# Reading a minibinder interface, side chain by side chain

The surface covered by our binder joins parts of two helices, some strands and nearby loops, and it mixes hydrophobic side chains with charged ones. It belongs to a Chloroflexota bacterium protein containing a prokaryotic-type class I peptide chain release factor domain.

Target sequence: MNSDETQCWIHFLYLTDQELMELCIFDRFRANGPGGQKKNKTDSAVRIRHISSGLVGLSTESRSQHVNRIYALRRLRLKIALTLRNTDQDDRGDLEEFVQQTKKRPFKLNIRDPRYPIIVASLFDELSVNDWKISITAKKIGITSSALNKFLRSNPEVWRTLSSLL

Starting binder, 77 residues: DNEELLEILKFVQELAEMYAEGDEEGAKERFKARASQKDLIADVLKDRIEMYEDYGNEEMAERYKKLYELFKKIFGQ

The predicted pose of the binder on its target:
């Protein structure tokens, strides 16, 4: 991101894991002053910081550092989707395609699906321009309020974030 | 400070390329110009080595390892 006037955070969500990690660092550094964060105790915990935004993905769930890196990066992508609004959003193409695919099926997507953080980001961008109103947003994108509500409630972090904005 | 961390990340990326292209004297001058930030530079260099090893990118990992050896010659007495 090279301009204060335009932010398109969603583009980070289209990067491969390695490409995204080139724009992130393991959060073992503290420049906050004397006594910074102690060095990690060689456990399996992983904390990844997206440098441009300062957002952090953290996982301690596995005893495998490799697995925790995968989970931490997935959580980081979701935090980018939930926290950062795209100010110059011209295209909701992936969301529109997803809505069309689910006209005969539940409006539902696995959190491991590469599209998941992208769809969440697009939904939150649409919610933000509709004053965070679920019913207005659902009508606008062409699904029922019940379907959108169920989608948003199915992930506790998504619902918690939205609830803080209602 | 995210801004300083981003600046140092770009700095070490640039130096890794410079040193890999054979400009050792240029890399030395750039390291010495940032002596006050040497501890952060060391941490970022080690992070980049670990990151590229994790993704199996041996070529990039080796570039940062060689750059880190140069760093240690300059600052590691």
């Amino acid at each position: 991101m090279n301009s204060d006037e335009t932010q398109c955070w969603i583009h980070f969500l289209y990067l491969t894991d390695q490409e995204l990690m080139e724009l992130c660092i393991f959060d073992r550094f503290r420049a906050n002053g004397p006594g910074g964060q102690k060095k990690n105790k060689t456990d399996s915990a992983v904390r990844i910081r997206h440098i441009s935004s300062g957002l952090v993905g953290l996982s301690t769930e596995s005893r495998s550092q490799h697995v925790n890196r995968i989970y931490a990066l997935r959580r980081l992508r979701l935090k980018i989707a939930l926290t950062l609004r795209n100010t110059d959003q011209d295209d909701r193409g992936d969301l529109e395609e997803f809505v069309q695919q689910t006209k005969k099926r539940p409006f539902k997507l696995n959190i491991r699906d590469p599209r998941y953080p992208i769809i969440v980001a697009s939904l939150f961008d649409e919610l933000s321009v509709n004053d965070w109103k679920i019913s207005i947003t659902a009508k606008k994108i062409g699904i029922t309020s019940s379907a959108l509500n169920k989608f948003l409630r199915s992930n506790p972090e998504v619902w918690r974030t939205l609830s803080s904005l209602l | 400070d995210n801004e300083e961390l981003l600046e140092i990340l770009k700095f070490v990326q640039e130096l890794a390329e410079m040193y890999a292209e054979g400009d050792e004297e240029g890399a030395k001058e750039r390291f010495k110009a940032r002596a006050s930030q040497k501890d952060l530079i060391a941490d970022v260099l080690k992070d980049r080595i670990e990151m590229y090893e994790d993704y199996g990118n041996e070529e990039m990992a080796e570039r940062y390892k060689k750059l880190y050896e140069l760093f240690k010659k300059i600052f590691g007495q």

All structures here are computer models, and all binding outcomes are predictions drawn from them, not measurements. Each trial makes substitutions in the best binder so far, called the reference, and is compared with it.

## Trial 1: Asp54Tyr

Asp54, on the binder's third helix, packs against target Arg69 and forms a salt bridge with it. Asp54Tyr: keep or toss?

Result: Keep; predicted binding improves, and this becomes the reference. The tyrosine packs against target His66 and Arg69 and hydrogen-bonds to His66. A broad ring with a polar tip apparently outweighs the lost charge pair.

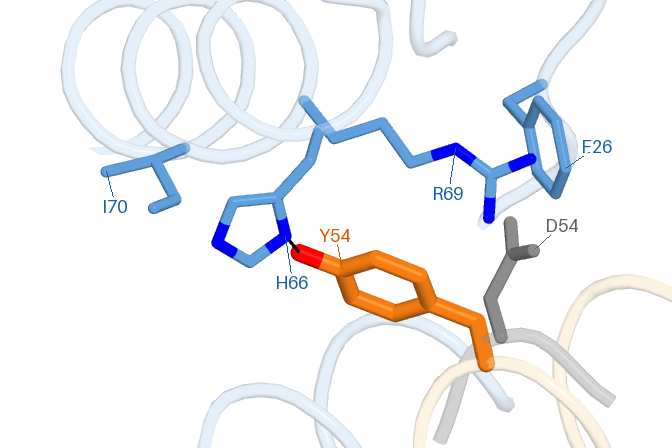
Asp54Tyr beside target Phe26, His66, Arg69 and Ile70, with the old side chain gray, the new one orange and target residues blue. In every panel, a dashed line is a polar contact in that particular model; the text counts only contacts that most of the models share.

## Trial 2: Arg48Leu

Arg48, also on helix 3, hydrogen-bonds to the target backbone at Met21 and Cys24. Would you expect Arg48Leu to help the binder engage?

Result: No, it should hinder engagement severely. The model finds no reliable bound arrangement. Leucine's side chain cannot donate hydrogen bonds to backbone carbonyls, which probably costs the binder an anchor.

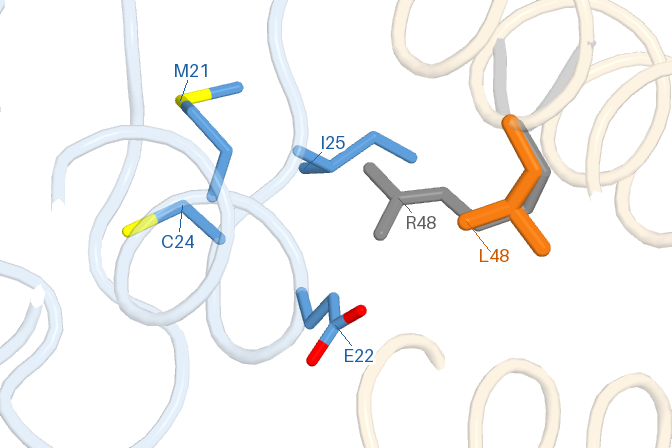
Arg48Leu, overlaid on the reference pose, with target Met21, Glu22, Cys24 and Ile25.

## Trial 3: Ala27Val, Arg48Lys, Tyr55Phe

Ala27, on helix 2, has no steady target contact. Arg48 holds the target backbone, and Tyr55, on helix 3, lies against target Asp17, Gln18 and Met21. Are these substitutions a help, a hindrance or neither?

Result: A large hindrance to predicted binding. Phe55 keeps the same partners and Val27 gains none, but Lys48 bonds to the target backbone at Glu22 instead of Met21 and Cys24. That shift may matter, though no single substitution can be blamed.

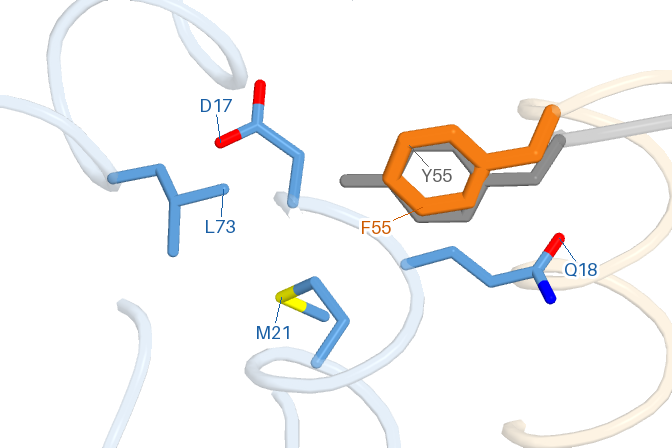
Tyr55Phe with target Asp17, Gln18, Met21 and Leu73.

## Trial 4: Tyr52His

Tyr52, on helix 3, packs against target Gln18 and Glu22 and hydrogen-bonds to Glu22. If our budget covers only improvements, does Tyr52His qualify?

Result: It doesn't; predicted binding goes down. Histidine retains the hydrogen bond but loses the packing, suggesting that tyrosine's larger ring contributes too.

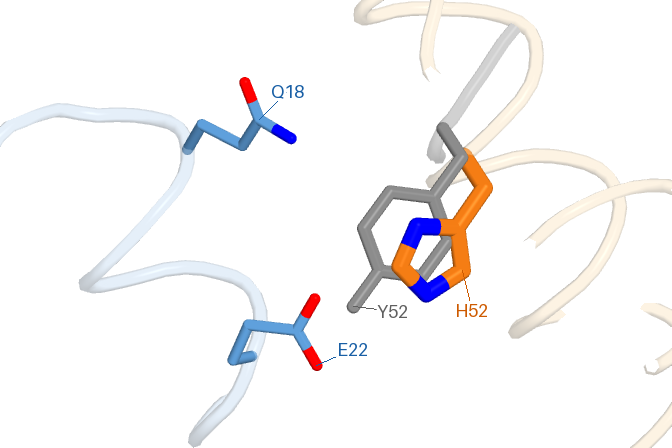
Tyr52His with target Gln18 and Glu22.

## Trial 5: Arg48Lys, Tyr55Phe, Tyr64Phe

Arg48 still bonds to the backbone of target Met21 and Cys24, and Tyr55 covers target Asp17, Gln18 and Met21. Tyr64, on helix 4, makes no lasting target contact. Do we keep this trio or toss it?

Result: Keep; modelled binding improves, and all three enter the reference. Lys48 preserves both backbone bonds, Phe55 preserves the packing, and Phe64 stays off the interface, so the contacts do not explain the gain. Trial 3 differs only at binder positions 27 and 64, so residues away from the target seem to matter, perhaps through helix packing.

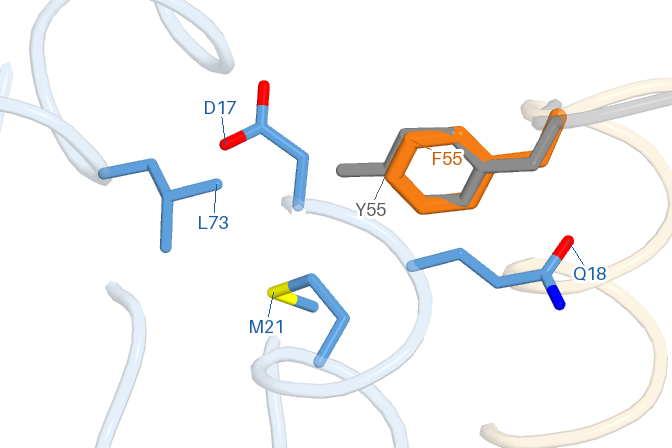
Tyr55Phe beside target Asp17, Gln18, Met21 and Leu73.

## Trial 6: Leu5Met, Asp47Ala, Lys48His

Leu5, on helix 1, touches target Ile25 and Ile51. Asp47, on helix 3, packs against target Ile25 and bonds to the backbone of Phe26, while Lys48 holds the backbone nearby. Should these substitutions help engagement?

Result: No, they should weaken it greatly, and no dependable complex emerges. Alanine cannot make aspartate's hydrogen bond, and histidine lacks lysine's reach. Either could be responsible, as could the methionine.

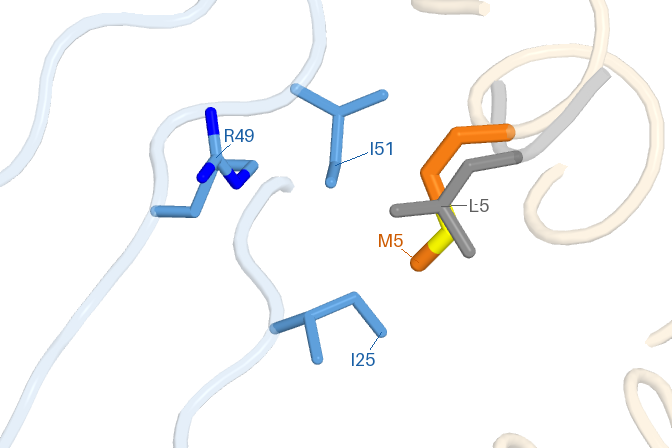
Leu5Met, overlaid on the reference pose, with target Ile25, Arg49 and Ile51.

## Trial 7: Leu6Trp, Tyr54Leu, Phe55Leu

Leu6, on helix 1, touches target Ile51. Tyr54 engages target His66 and Arg69, and Phe55 covers target Asp17, Gln18 and Met21. What is your verdict: help, hindrance or neither?

Result: A major hindrance, by prediction. Trp6 adds target Leu23, but Leu54 trades His66 for Phe26 and Gln65, and Leu55 trades Asp17 for Arg69. Binder Glu50 also loses its salt bridge to target Arg69. The new packing apparently cannot make up for the contacts lost.

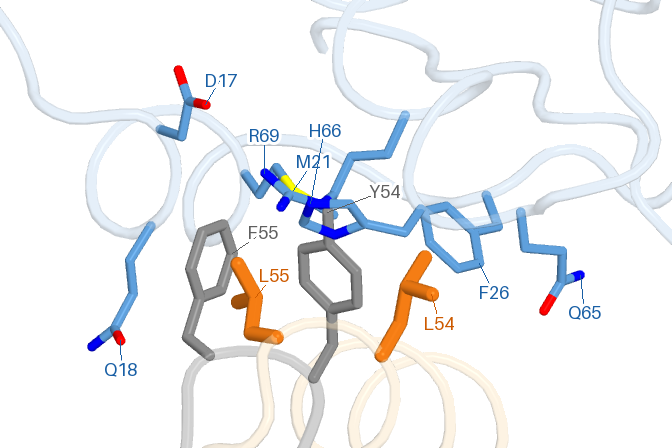
Tyr54Leu and Phe55Leu with target Asp17, Gln18, Met21, Phe26, Gln65, His66 and Arg69.

## Trial 8: Tyr52Asn

Tyr52 rests on target Gln18 and Glu22, hydrogen-bonding to the latter. With funds only for stronger binders, does Tyr52Asn qualify?

Result: It doesn't; computed binding falls sharply, and the binder's placement becomes uncertain. Asparagine can hydrogen-bond but is short and has no ring. Together with histidine, it suggests that polarity alone is insufficient here.

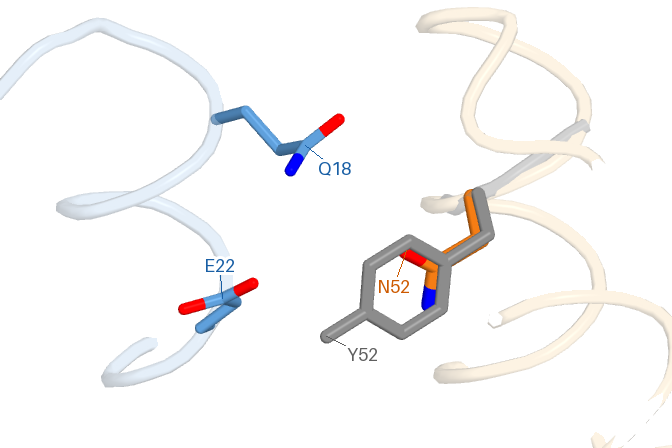
Tyr52Asn, overlaid on the reference pose, with target Gln18 and Glu22.

## Trial 9: Asp47Glu

Asp47 touches target Ile25 and bonds to the backbone of Phe26. Asp47Glu adds one methylene and preserves the charge. Keep or toss?

Result: Toss; predicted binding is far worse. Glu47 retains both contacts and adds packing on target Phe26, but binder Lys48 exchanges its backbone bonds to target Met21 and Cys24 for one to Glu22. The extra length may push this neighbor out of register.

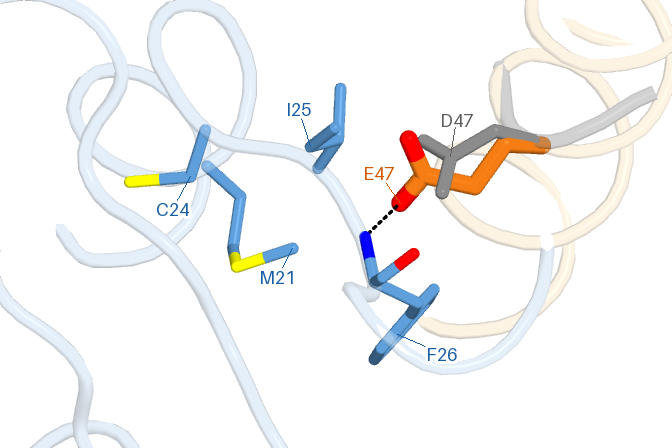
Asp47Glu with target Met21, Cys24, Ile25 and Phe26.

## Trial 10: Leu5Ile, Met51Asp, Tyr54Lys

Leu5 meets target Ile25 and Ile51, Met51 on helix 3 meets target Met21 and Glu22, and Tyr54 meets target His66 and Arg69. Would you expect this set to aid engagement?

Result: No, it should hinder it badly, with no trustworthy pose remaining. Asp51 would put a negative charge near target Glu22, and Lys54 a positive one near Arg69. Repulsion is plausible, although the substitutions are not tested separately.

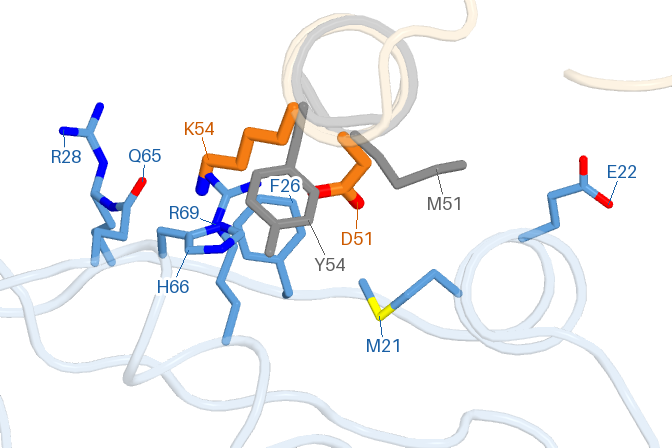
Met51Asp and Tyr54Lys, overlaid on the reference pose, with target Met21, Glu22, Phe26, Arg28, Gln65, His66 and Arg69.

## Trial 11: Tyr54Glu, Phe55Asp, Glu58Thr

Tyr54 lies on target His66 and Arg69, and Phe55 on target Asp17, Gln18 and Met21. Glu58, on helix 4, has no regular partner on the target. Help, hindrance or neither?

Result: A severe predicted hindrance; the model cannot place the binder convincingly. Two packing rings disappear and Asp55 would face target Asp17, which together may outweigh any attraction between Glu54 and target Arg69.

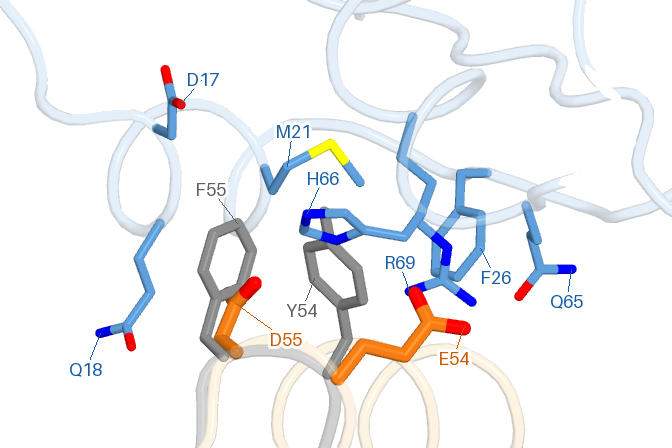
Tyr54Glu and Phe55Asp, overlaid on the reference pose, with target Asp17, Gln18, Met21, Phe26, Gln65, His66 and Arg69.

## Trial 12: Lys48Asp, Tyr52Arg, Phe55Trp

Lys48 bonds to the backbone of target Met21 and Cys24, while Tyr52 and Phe55 together cover target Asp17, Gln18, Met21 and Glu22. Does this trio earn a place in a budget reserved for gains?

Result: It doesn't; modelled binding drops steeply, and the docking is unreliable. Aspartate's carboxylate cannot donate the bonds that lysine makes. That is a likely contributor, but the effects of Arg52 and Trp55 remain unresolved.

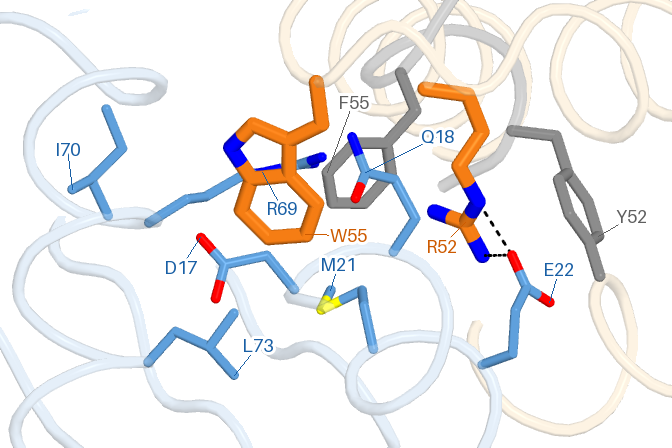
Phe55Trp and Tyr52Arg with target Asp17, Gln18, Met21, Glu22, Arg69, Ile70 and Leu73.

## Trial 13: Tyr54Phe

Tyr54 packs against target His66 and Arg69 and hydrogen-bonds to His66. Tyr54Phe removes only the hydroxyl. Is it one to keep or to toss?

Result: Toss; computed binding worsens greatly. The packing survives, but the hydrogen bond goes. Binder Lys48 again slips from the backbone of target Met21 and Cys24 to Glu22, and binder Gln13 loses its bond to the Glu22 backbone. The hydroxyl may help position the whole binder.

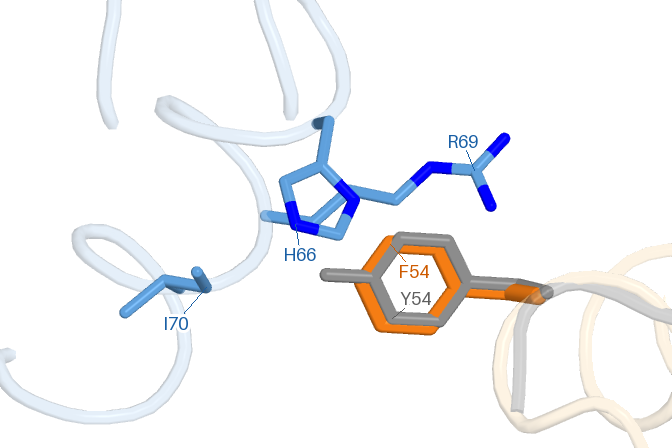
Tyr54Phe with target His66, Arg69 and Ile70.

## Trial 14: Asn2Gln, Gln13Tyr, Lys48Ile

On helix 1, Asn2 grazes target Arg49, Ile51, Ser53 and Gly54, and Gln13 bonds to the backbone of target Glu22. Lys48 bonds to the backbone on either side, at Met21 and Cys24. Should these substitutions improve engagement?

Result: No, they should impair it heavily, and no credible binding mode appears. Isoleucine, like leucine in trial 2, offers no side-chain donor at position 48. It is the natural suspect, though not isolated here.

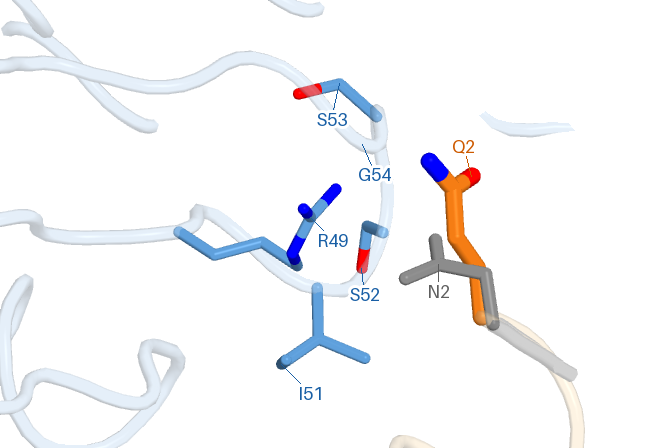
Asn2Gln, overlaid on the reference pose, with target Arg49, Ile51, Ser52, Ser53 and Gly54.

## Trial 15: Gln13Phe, Glu21Asp, Gly26Asn

Gln13 hydrogen-bonds to the backbone of target Glu22. The binder's Glu21, on helix 1, and Gly26, on helix 2, have no consistent target contacts. How do you judge these: help, hindrance or neither?

Result: A help to predicted binding, and all three join the reference. Phe13 packs against target Glu22, while Asp21 and Asn26 remain off the interface. Binder Lys48 adds a bond to the Glu22 backbone without giving up its others. The ring may free that carbonyl for lysine, but credit belongs to the set.

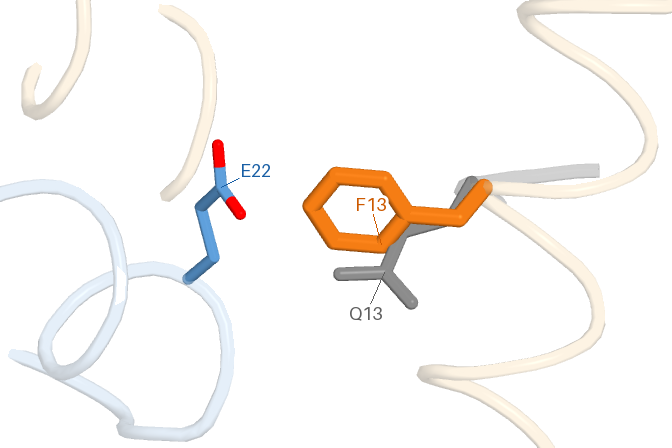
Gln13Phe with target Glu22.

## Trial 16: Val44Leu, Asp47Gln, Phe55Ile

Val44, on helix 3, only brushes target Ile25. Asp47 contacts target Ile25 and the Phe26 backbone, and Phe55 covers target Asp17, Gln18 and Met21. If we pay only for better binding, does this variant qualify?

Result: It doesn't; predicted binding declines. Leu44 remains marginal, Gln47 adds packing on target Phe26, and Ile55 swaps target Asp17 for Arg69. Binder Tyr54 gains contacts with target Phe26, Arg28 and the Gln65 backbone but loses its His66 hydrogen bond, and binder Glu50 loses its Arg69 salt bridge. Those two losses, also seen in trial 7, may outweigh the additions.

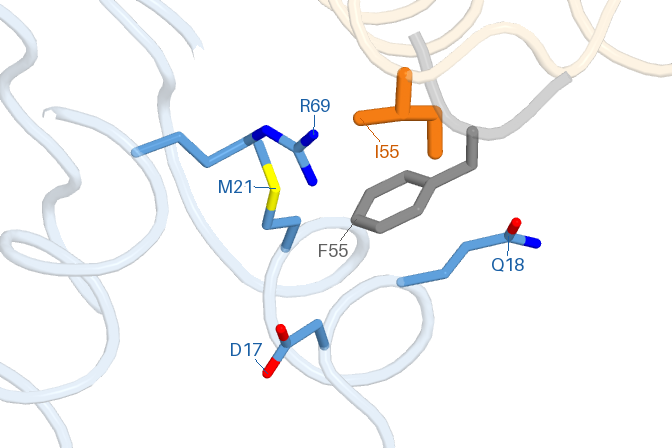
Phe55Ile with target Asp17, Gln18, Met21 and Arg69.

## Trial 17: Tyr52Gln, Tyr54Thr, Asn57Thr

Tyr52 engages target Gln18 and Glu22, and Tyr54 engages target His66 and Arg69. Asn57, in a binder loop, lightly touches target Gln18. Keep these substitutions or toss them?

Result: Toss; modelled binding is much worse. Gln52 packs only on target Met21, Thr54 hydrogen-bonds to target Arg69 instead of His66, and Thr57 stays peripheral. Binder Met51 shifts toward target Ile25 and Phe26, and both it and Lys48 lose hold of Glu22. Removing both rings probably unsettles the helix's seating.

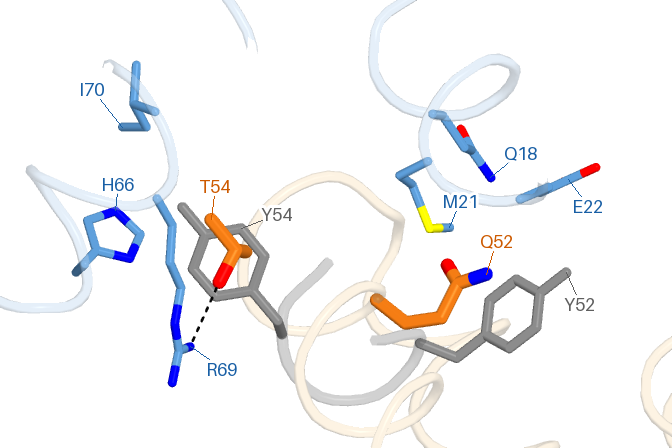
Tyr54Thr and Tyr52Gln with target Gln18, Met21, Glu22, His66, Arg69 and Ile70.

## Trial 18: Glu25Lys

The binder's Glu25, on helix 2, makes no persistent target contact. Would you expect the charge reversal Glu25Lys to help?

Result: No, predicted engagement is about the same, so the reference stands. Lys25 also finds no partner, and is presumably too far from the target for its charge to matter.

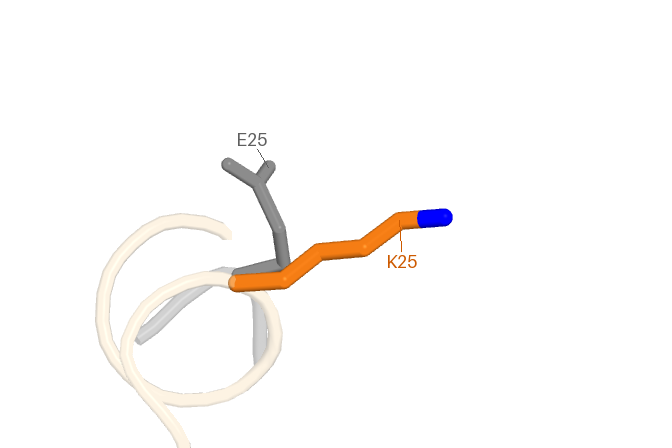
Glu25Lys, with no target residue close enough to be drawn.

## What this target wants from a binder

The best design comes from trial 15 and carries Gln13Phe, Glu21Asp, Gly26Asn, Arg48Lys, Asp54Tyr, Tyr55Phe and Tyr64Phe. It is predicted to bind far better than the starting binder, with a confidently modelled interface.

Final binder: DNEELLEILKFVFELAEMYADGDEENAKERFKARASQKDLIADVLKDKIEMYEYFGNEEMAERFKKLYELFKKIFGQ

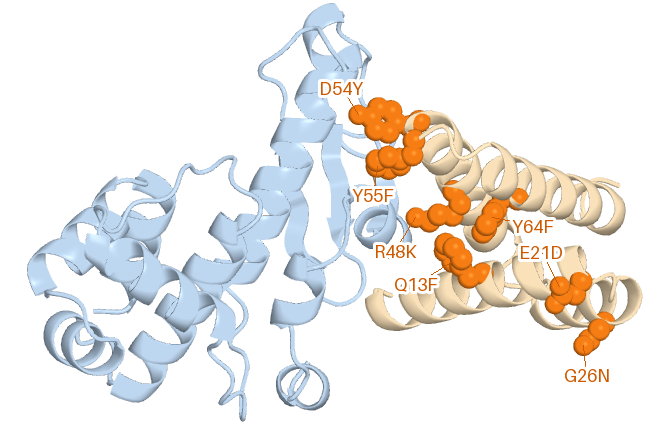
The final complex, with the target pale blue, the binder pale orange and side chains that differ from the start shown as orange spheres.

The predictions favor an interface built on helix 3. Position 48 wants a long, positive donor, lysine or arginine, reaching the target backbone at Met21 and Cys24, and in the best design Glu22 as well. Beside it, a short aspartate at 47 suits the backbone of target Phe26. Tyrosine is preferred at 52, for packing and hydrogen bonding at target Glu22, and at 54, for its ring on target Arg69 and its hydroxyl bond to His66.

The best design also keeps an aromatic at 55 and methionine at 51 over target Met21, and Glu50 paired with target Arg28 and Arg69. On helix 1, Leu5, Leu6 and Leu9 cover target Leu23, Ile25 and Ile51, Phe13 rests on target Glu22, and Asn2 bonds to target Arg49. These choices are less certain, since none is tested alone.

The predictions argue against hydrophobic or acidic side chains at 48, lengthening 47, shrinking 52 or removing the hydroxyl at 54. They give no support to extra packing that comes at the expense of the backbone bonds or the link to target His66.